# Fifteen-kilodalton chemistry: a nanobody against GrlR

Our target is GrlR, a negative regulator of type III secretion, from Roseovarius: MSHKTDGTYTVQFKSAQDWGAGVITLKDLQLTGGDSGYIFTGSFREVGSRLAGTVKVEQHVAGYPSIFGHSVGQVFDLDLDGQFDGDVVLFNGHVRGQDHLEIQIQLSRAKPLAAE

Our starting nanobody is: QVQLVESGGGSVQAGGSLRLSCAASGNTDGIAVMGWFRQGPGKEREGVASILLAFDSTYYTDSVKGRFTISQDNAKNTIYLQMNSLKPEDTAMYFCAGGRGVAGPKFRPDEVDYWGRGTQVTVSS

In silico complex, binder last:
Amino acid sequence: MSHKTDGTYTVQFKSAQDWGAGVITLKDLQLTGGDSGYIFTGSFREVGSRLAGTVKVEQHVAGYPSIFGHSVGQVFDLDLDGQFDGDVVLFNGHVRGQDHLEIQIQLSRAKPLAAE
Amino acid sequence: QVQLVESGGGSVQAGGSLRLSCAASGNTDGIAVMGWFRQGPGKEREGVASILLAFDSTYYTDSVKGRFTISQDNAKNTIYLQMNSLKPEDTAMYFCAGGRGVAGPKFRPDEVDYWGRGTQVTVSS
Repeated sequence: MSHKTDGTYTVQFKSAQDWGAGVITLKDLQLTGGDSGYIFTGSFREVGSRLAGTVKVEQHVAGYPSIFGHSVGQVFDLDLDGQFDGDVVLFNGHVRGQDHLEIQIQLSRAKPLAAE
Repeated sequence: QVQLVESGGGSVQAGGSLRLSCAASGNTDGIAVMGWFRQGPGKEREGVASILLAFDSTYYTDSVKGRFTISQDNAKNTIYLQMNSLKPEDTAMYFCAGGRGVAGPKFRPDEVDYWGRGTQVTVSS
């Protein structure tokens, strides 16, 4: 069964120190995707009108420091809580086990690149 | 299908100012980062400044910090580069760039999904 959130999104995110962006796919509240240096995988559940879940972040290309710098290793988890705001989904969260390492995230729907 | 069109280039004396504009059109959904690159004669194309559109977060290469400012007008799908205190070494073709993903604030050429055709900036001594 398709979920209303299924689709491709750009993800834009920032911490107190840094920022980045990537592309993800949501399918049945399962997140996969990445950016130039990292793979993102995760899952969400609906909690009332909100989404709650976790995302694992794994470095796959050396030389791309995370937006949390040396405070995290090559693999870490984010605990996220999100809400719909019109056409976007807004998440707030933190690195699991390090609540002071906060992150803000915006998901925006993206169209696939059209073949010419 | 995405077009980036730069404007505002030209010639100026050292110490002068120019403002570049880059308008994005077409299927701009999913563009997360826009920025400016430049390429001087005989040099590799280098990143100058970038902006994360959702959060208005910016990055500048060291040689332009304090002199250049990147900004956006979200309603017009347009970014700007205000260039003050221009030096002869700023002479280059300036390219607008857009991308869907970046690992960090320094927008790299291999992360660019869309390039503009460029606008020339020439700074005479």

The site spans several target strands, carrying Gln12, Trp19 and Gln106, and neighboring loops, carrying Asp18, Ser36 and Tyr64. Numbering is sequential along each chain, with no antibody scheme. Every structure and outcome here is a model prediction, and experiments might disagree. We mutate the binder and compare each mutant with the best design so far, the reference.

## 1. Y59K

We begin in CDR2, where Tyr59 only grazes the target's Trp19. With lysine, predicted binding is essentially unchanged, and the reference stays. Lys59 forms a salt bridge with the target's Asp18 and packs on Trp19, but the binder's Pro105 loses contact with both. Gain and loss may cancel.

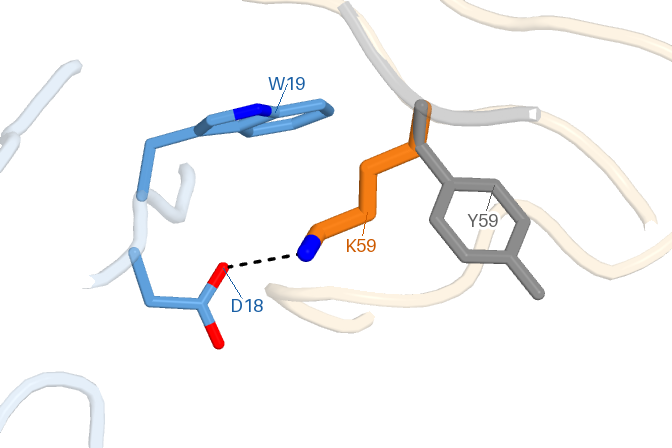
Y59K beside the target's Asp18 and Trp19, with the old side chain gray, the new one orange and target residues blue. Here and below, any dashes link polar atoms that lie close in one sampled model; the discussion ignores those that don't recur across predictions.

## 2. A54P + T58S

In CDR2, Ala54 rests on the target's Gln12 and Gln106 and hydrogen-bonds to Gln12 through its backbone, while Thr58 brushes Trp19. The pair is predicted to be very harmful, leaving no reliable pose. Proline lacks a backbone NH and restricts the loop, a plausible cause, though we cannot separate the two mutations.

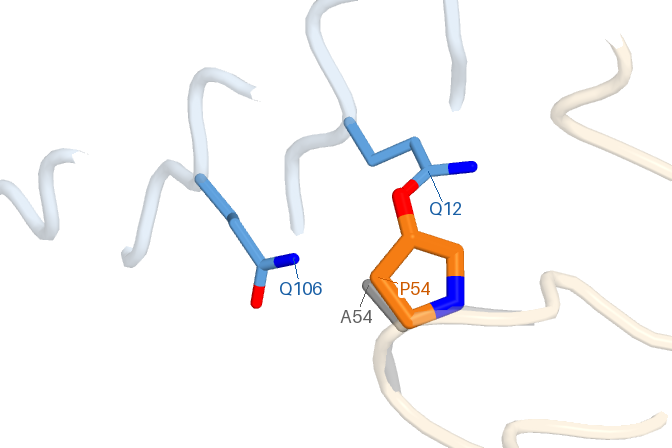
A54P with the target's Gln12 and Gln106.

## 3. A54Q

Now Ala54 changes alone, at that same contact with the target's two glutamines. By the model, this mutant is far less likely to bind, and it cannot be placed with confidence. Glutamine keeps the backbone NH, so the likelier problem is room: this position seems to need a small residue.

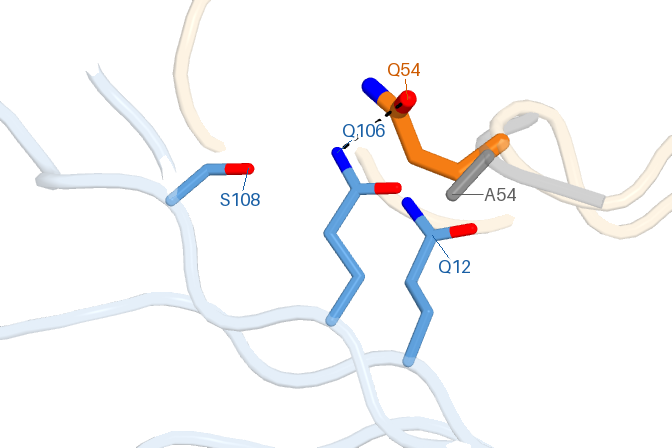
A54Q with the target's Gln12, Gln106 and Ser108.

## 4. P105M + E111T

Over in CDR3, Pro105 lies against the target's Asp18 and Trp19, and Glu111 hydrogen-bonds to its Ser36. The modelled interface deteriorates, so we keep neither mutation. Met105 and neighboring Gly104 gain backbone hydrogen bonds to Asp18 and Trp19, respectively. But Thr111 leaves Ser36, and the binder's Leu53 loses its bond to Gln12. Those losses may outweigh the gains.

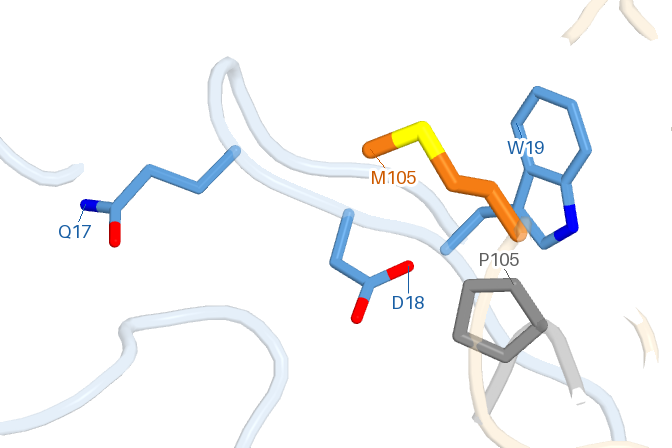
P105M with the target's Gln17, Asp18 and Trp19.

## 5. A32G + S50I

Ala32 in CDR1 packs against the target's Gln12, and Ser50 in CDR2 just reaches Trp19. Together, the mutations are predicted to weaken binding sharply. No dependable pose emerges. Glycine removes a contacting methyl group and isoleucine adds branched bulk, and either could be responsible.

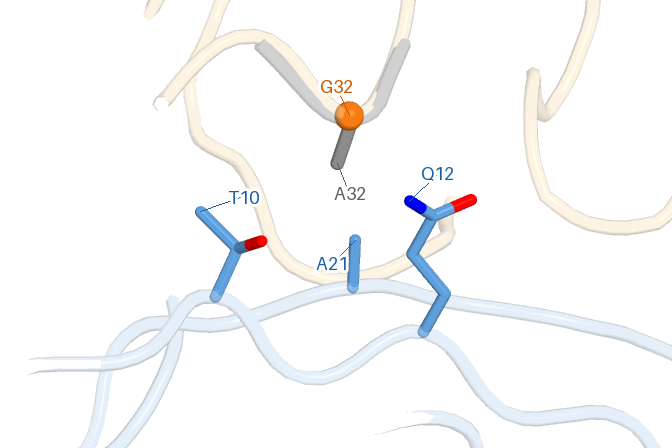
A32G, laid onto the reference pose, with the target's Thr10, Gln12 and Ala21.

## 6. G30F + G101R

Here we replace two glycines that hardly meet the target: Gly30 in CDR1, near its Thr10 and Ala110, and Gly101 in CDR3, near its Ala21, Gly22 and Ser36. The modelled interface improves greatly, and this mutant becomes the reference.

Phe30 covers a patch including the target's Thr10, Val23, Ala110, Pro112 and Leu113, while Arg101 lies along Gly22, Val23 and Asp35. The binder's Asp29, Ala103 and Arg108 also gain hydrogen bonds, to the target's Lys111, Ser36 and Gly63. Filling unused space probably helps, with a ring on largely nonpolar surface and a positive charge near an aspartate. The credit belongs to the pair.

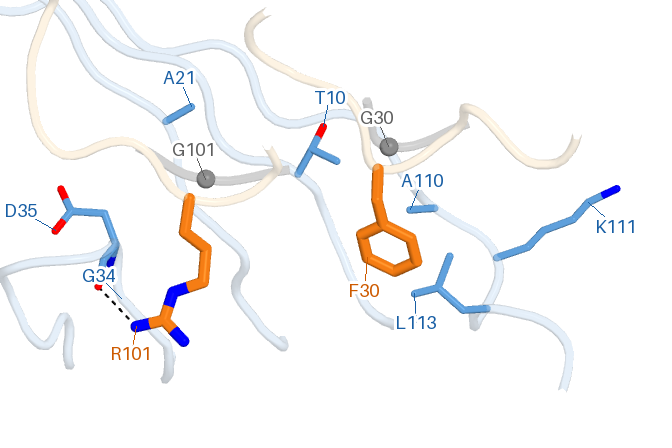
G30F + G101R with target residues including Thr10, Asp35, Ala110 and Leu113.

## 7. A32Y + F55I

Ala32 touches the target's Gln12, while Phe55 in CDR2 spreads across two target strands, from Gln12 to Lys14 and from Gln104 to Gln106. This mutant is much less likely to bind, by the model, and has no trustworthy pose. Tyrosine may crowd position 32, isoleucine may cover too little at 55, or both.

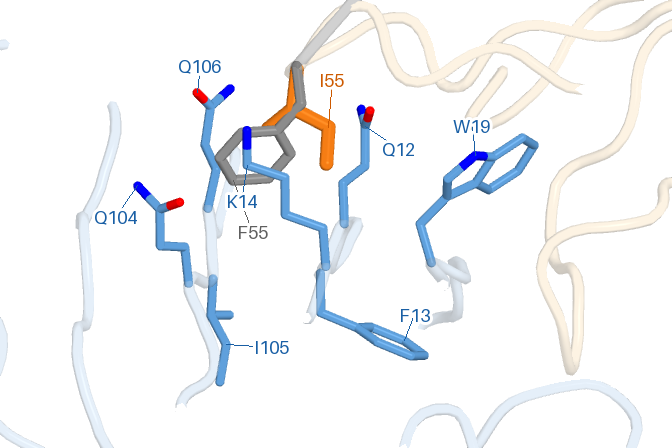
F55I, laid onto the reference pose, with the target's Gln12 to Lys14, Trp19 and Gln104 to Gln106.

## 8. L52S

Leu52 in CDR2 leans on both Gln12 and Trp19 of the target. Serine is predicted to be harmful, so leucine stays. Ser52 hydrogen-bonds to Gln12 and still touches Trp19, but the binder's Phe55 loses contact with Gln106. The new bond apparently cannot replace leucine's nonpolar bulk.

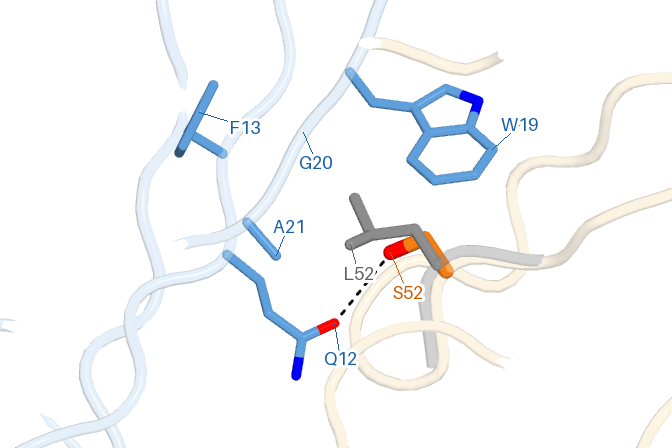
L52S with target residues including Gln12 and Trp19.

## 9. F55N

This time we change only Phe55, the ring lying across the target's Gln12 and Gln106 strands. Predicted binding weakens drastically, and the model settles on no convincing pose. Small, polar asparagine presumably cannot supply that broad, flat contact.

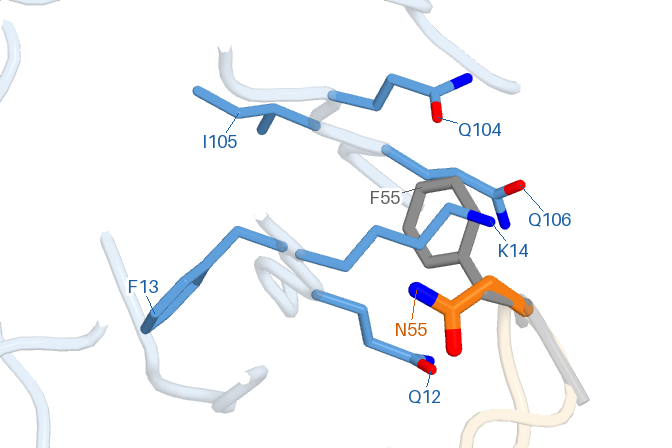
F55N, laid onto the reference pose, with the target's Gln12 to Lys14 and Gln104 to Gln106.

## 10. V33A + R108S

Val33 in CDR1 packs against the target's Trp19. Arg108 in CDR3 rests on its Tyr64 and hydrogen-bonds to the Gly63 backbone. Shortening both is predicted to be very harmful, and the pose becomes uncertain. Each mutation probably withdraws packing from an aromatic ring, but their shares are unknown.

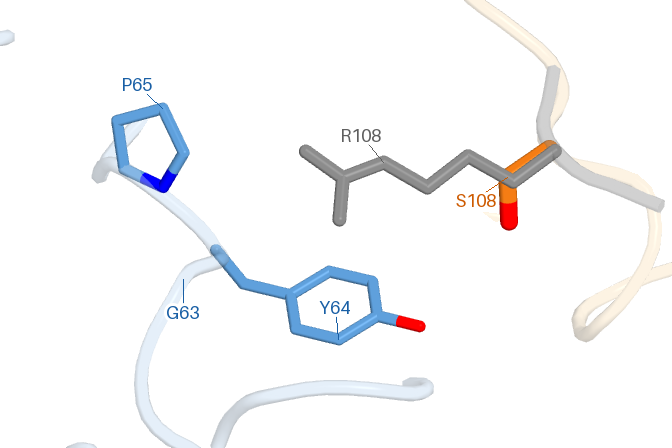
R108S, laid onto the reference pose, with the target's Gly63, Tyr64 and Pro65.

## 11. D29N + R108G

Asp29 in CDR1 touches the target's Ala110 and bonds to its Lys111 backbone, while Arg108 meets Gly63 and Tyr64. The modelled interface deteriorates badly. Asn29 keeps the packing but not the bond, Gly108 makes no lasting contact, and the binder's Ala103 loses its bond to Ser36. Both mutants that remove Arg108 fare poorly, which suggests it matters, although neither isolates it.

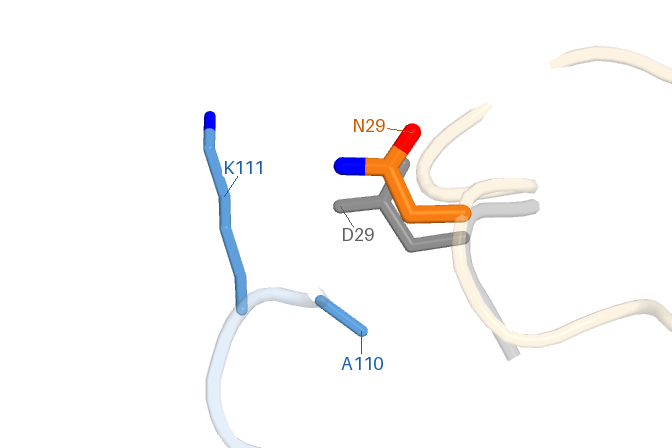
D29N with the target's Ala110 and Lys111.

## 12. S50M

We return to Ser50, at the fringe of the target's Trp19. Methionine is predicted to weaken binding and is not kept. It does pack on Trp19, but the binder's Arg108 and Asp110 lose hydrogen bonds to the target's Gly63 and Tyr64. Extra bulk may displace CDR3, which would also fit the earlier isoleucine mutant.

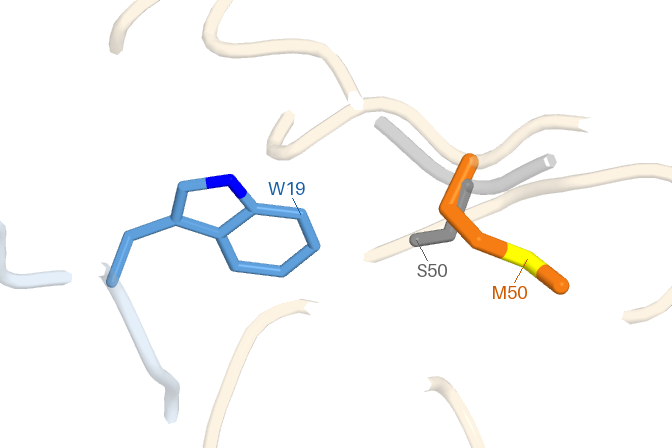
S50M with the target's Trp19.

## 13. P105S

Pro105, packed against the target's Asp18 and Trp19, now changes alone. Serine is predicted to be helpful and joins the reference. Ser105 bonds to Asp18 through both side chain and backbone, and pairs backbone to backbone with Trp19, although the binder's Arg108 loses its Gly63 bond. Removing proline frees an NH, as methionine also did, and the hydroxyl likely adds a good partner for aspartate.

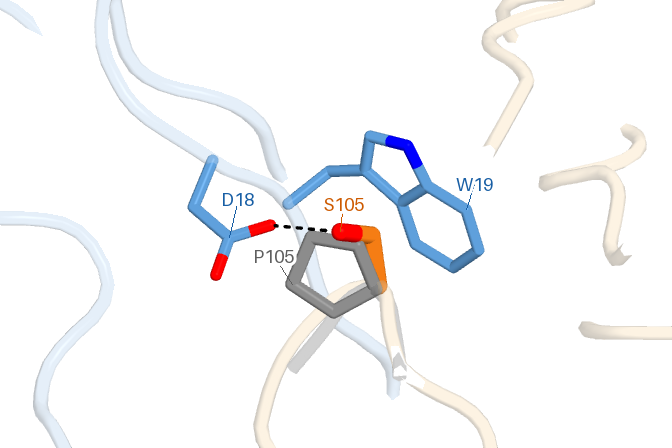
P105S with the target's Asp18 and Trp19.

## 14. F55Y

What about a hydroxyl on Phe55, which spans the target's Gln12 and Gln106 strands? Tyrosine is predicted to be harmless but no better, so phenylalanine stays. Tyr55 keeps most of the packing and bonds to the target's Ile105 and Gln106 backbone, while the binder's Ala54 loses contact with Gln106. The ring seems to be what counts.

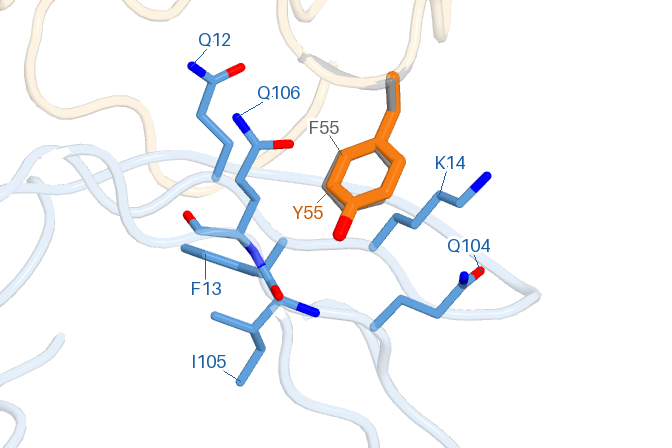
F55Y with the target's Gln12 to Lys14 and Gln104 to Gln106.

## 15. F55L + S105T

Phe55 bridges those two target strands, and Ser105 bonds to the target's Asp18 and Trp19. By the model, this mutant is far less likely to bind, and we drop it. Thr105 preserves serine's bonds, but Leu55 no longer reaches Gln104 to Gln106, and the binder's Leu53 loses its Gln12 bond. That points toward the missing ring, without clearing threonine.

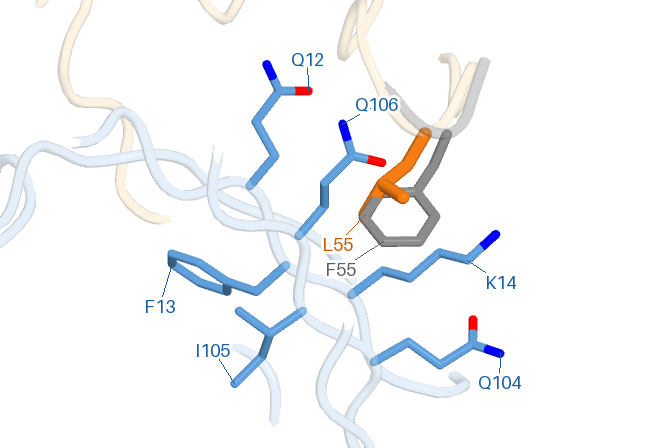
F55L with the target's Gln12 to Lys14 and Gln104 to Gln106.

## What the target wants

The best design carries G30F + G101R + P105S. It has a confidently modelled interface and is far more likely than the start to bind, by the model.

Its sequence is: QVQLVESGGGSVQAGGSLRLSCAASGNTDFIAVMGWFRQGPGKEREGVASILLAFDSTYYTDSVKGRFTISQDNAKNTIYLQMNSLKPEDTAMYFCAGGRRVAGSKFRPDEVDYWGRGTQVTVSS

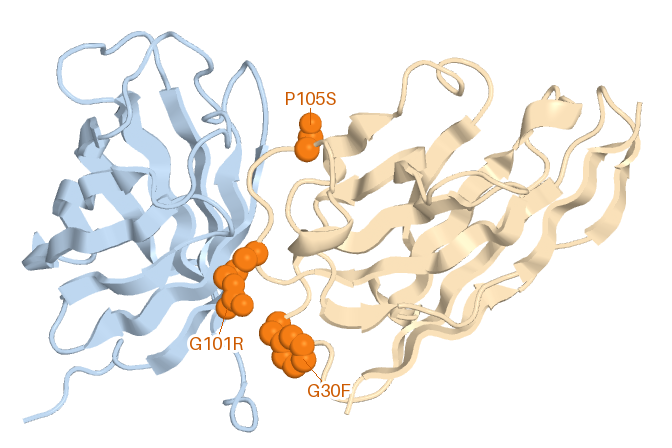
The final complex, with the target pale blue, the binder pale orange and side chains that differ from the start as orange spheres.

In CDR2, the predictions favor an aromatic ring at 55 across the target's two strands, a small alanine at 54, and leucine's nonpolar bulk at 52 against Gln12 and Trp19. They favor Phe30 on the target's Ala110 and Leu113 together with Arg101 beside its Asp35. In CDR3, they also favor serine at 105, with an NH and a hydroxyl available to the target's Asp18 and Trp19. Keeping the binder's Ala32, Val33, Asp29, Arg108 and Glu111 looks prudent, though these change only in pairs.

The predictions argue against bulk at 50 or 54, against losing the ring at 55, and against buying a new polar contact at the cost of existing packing.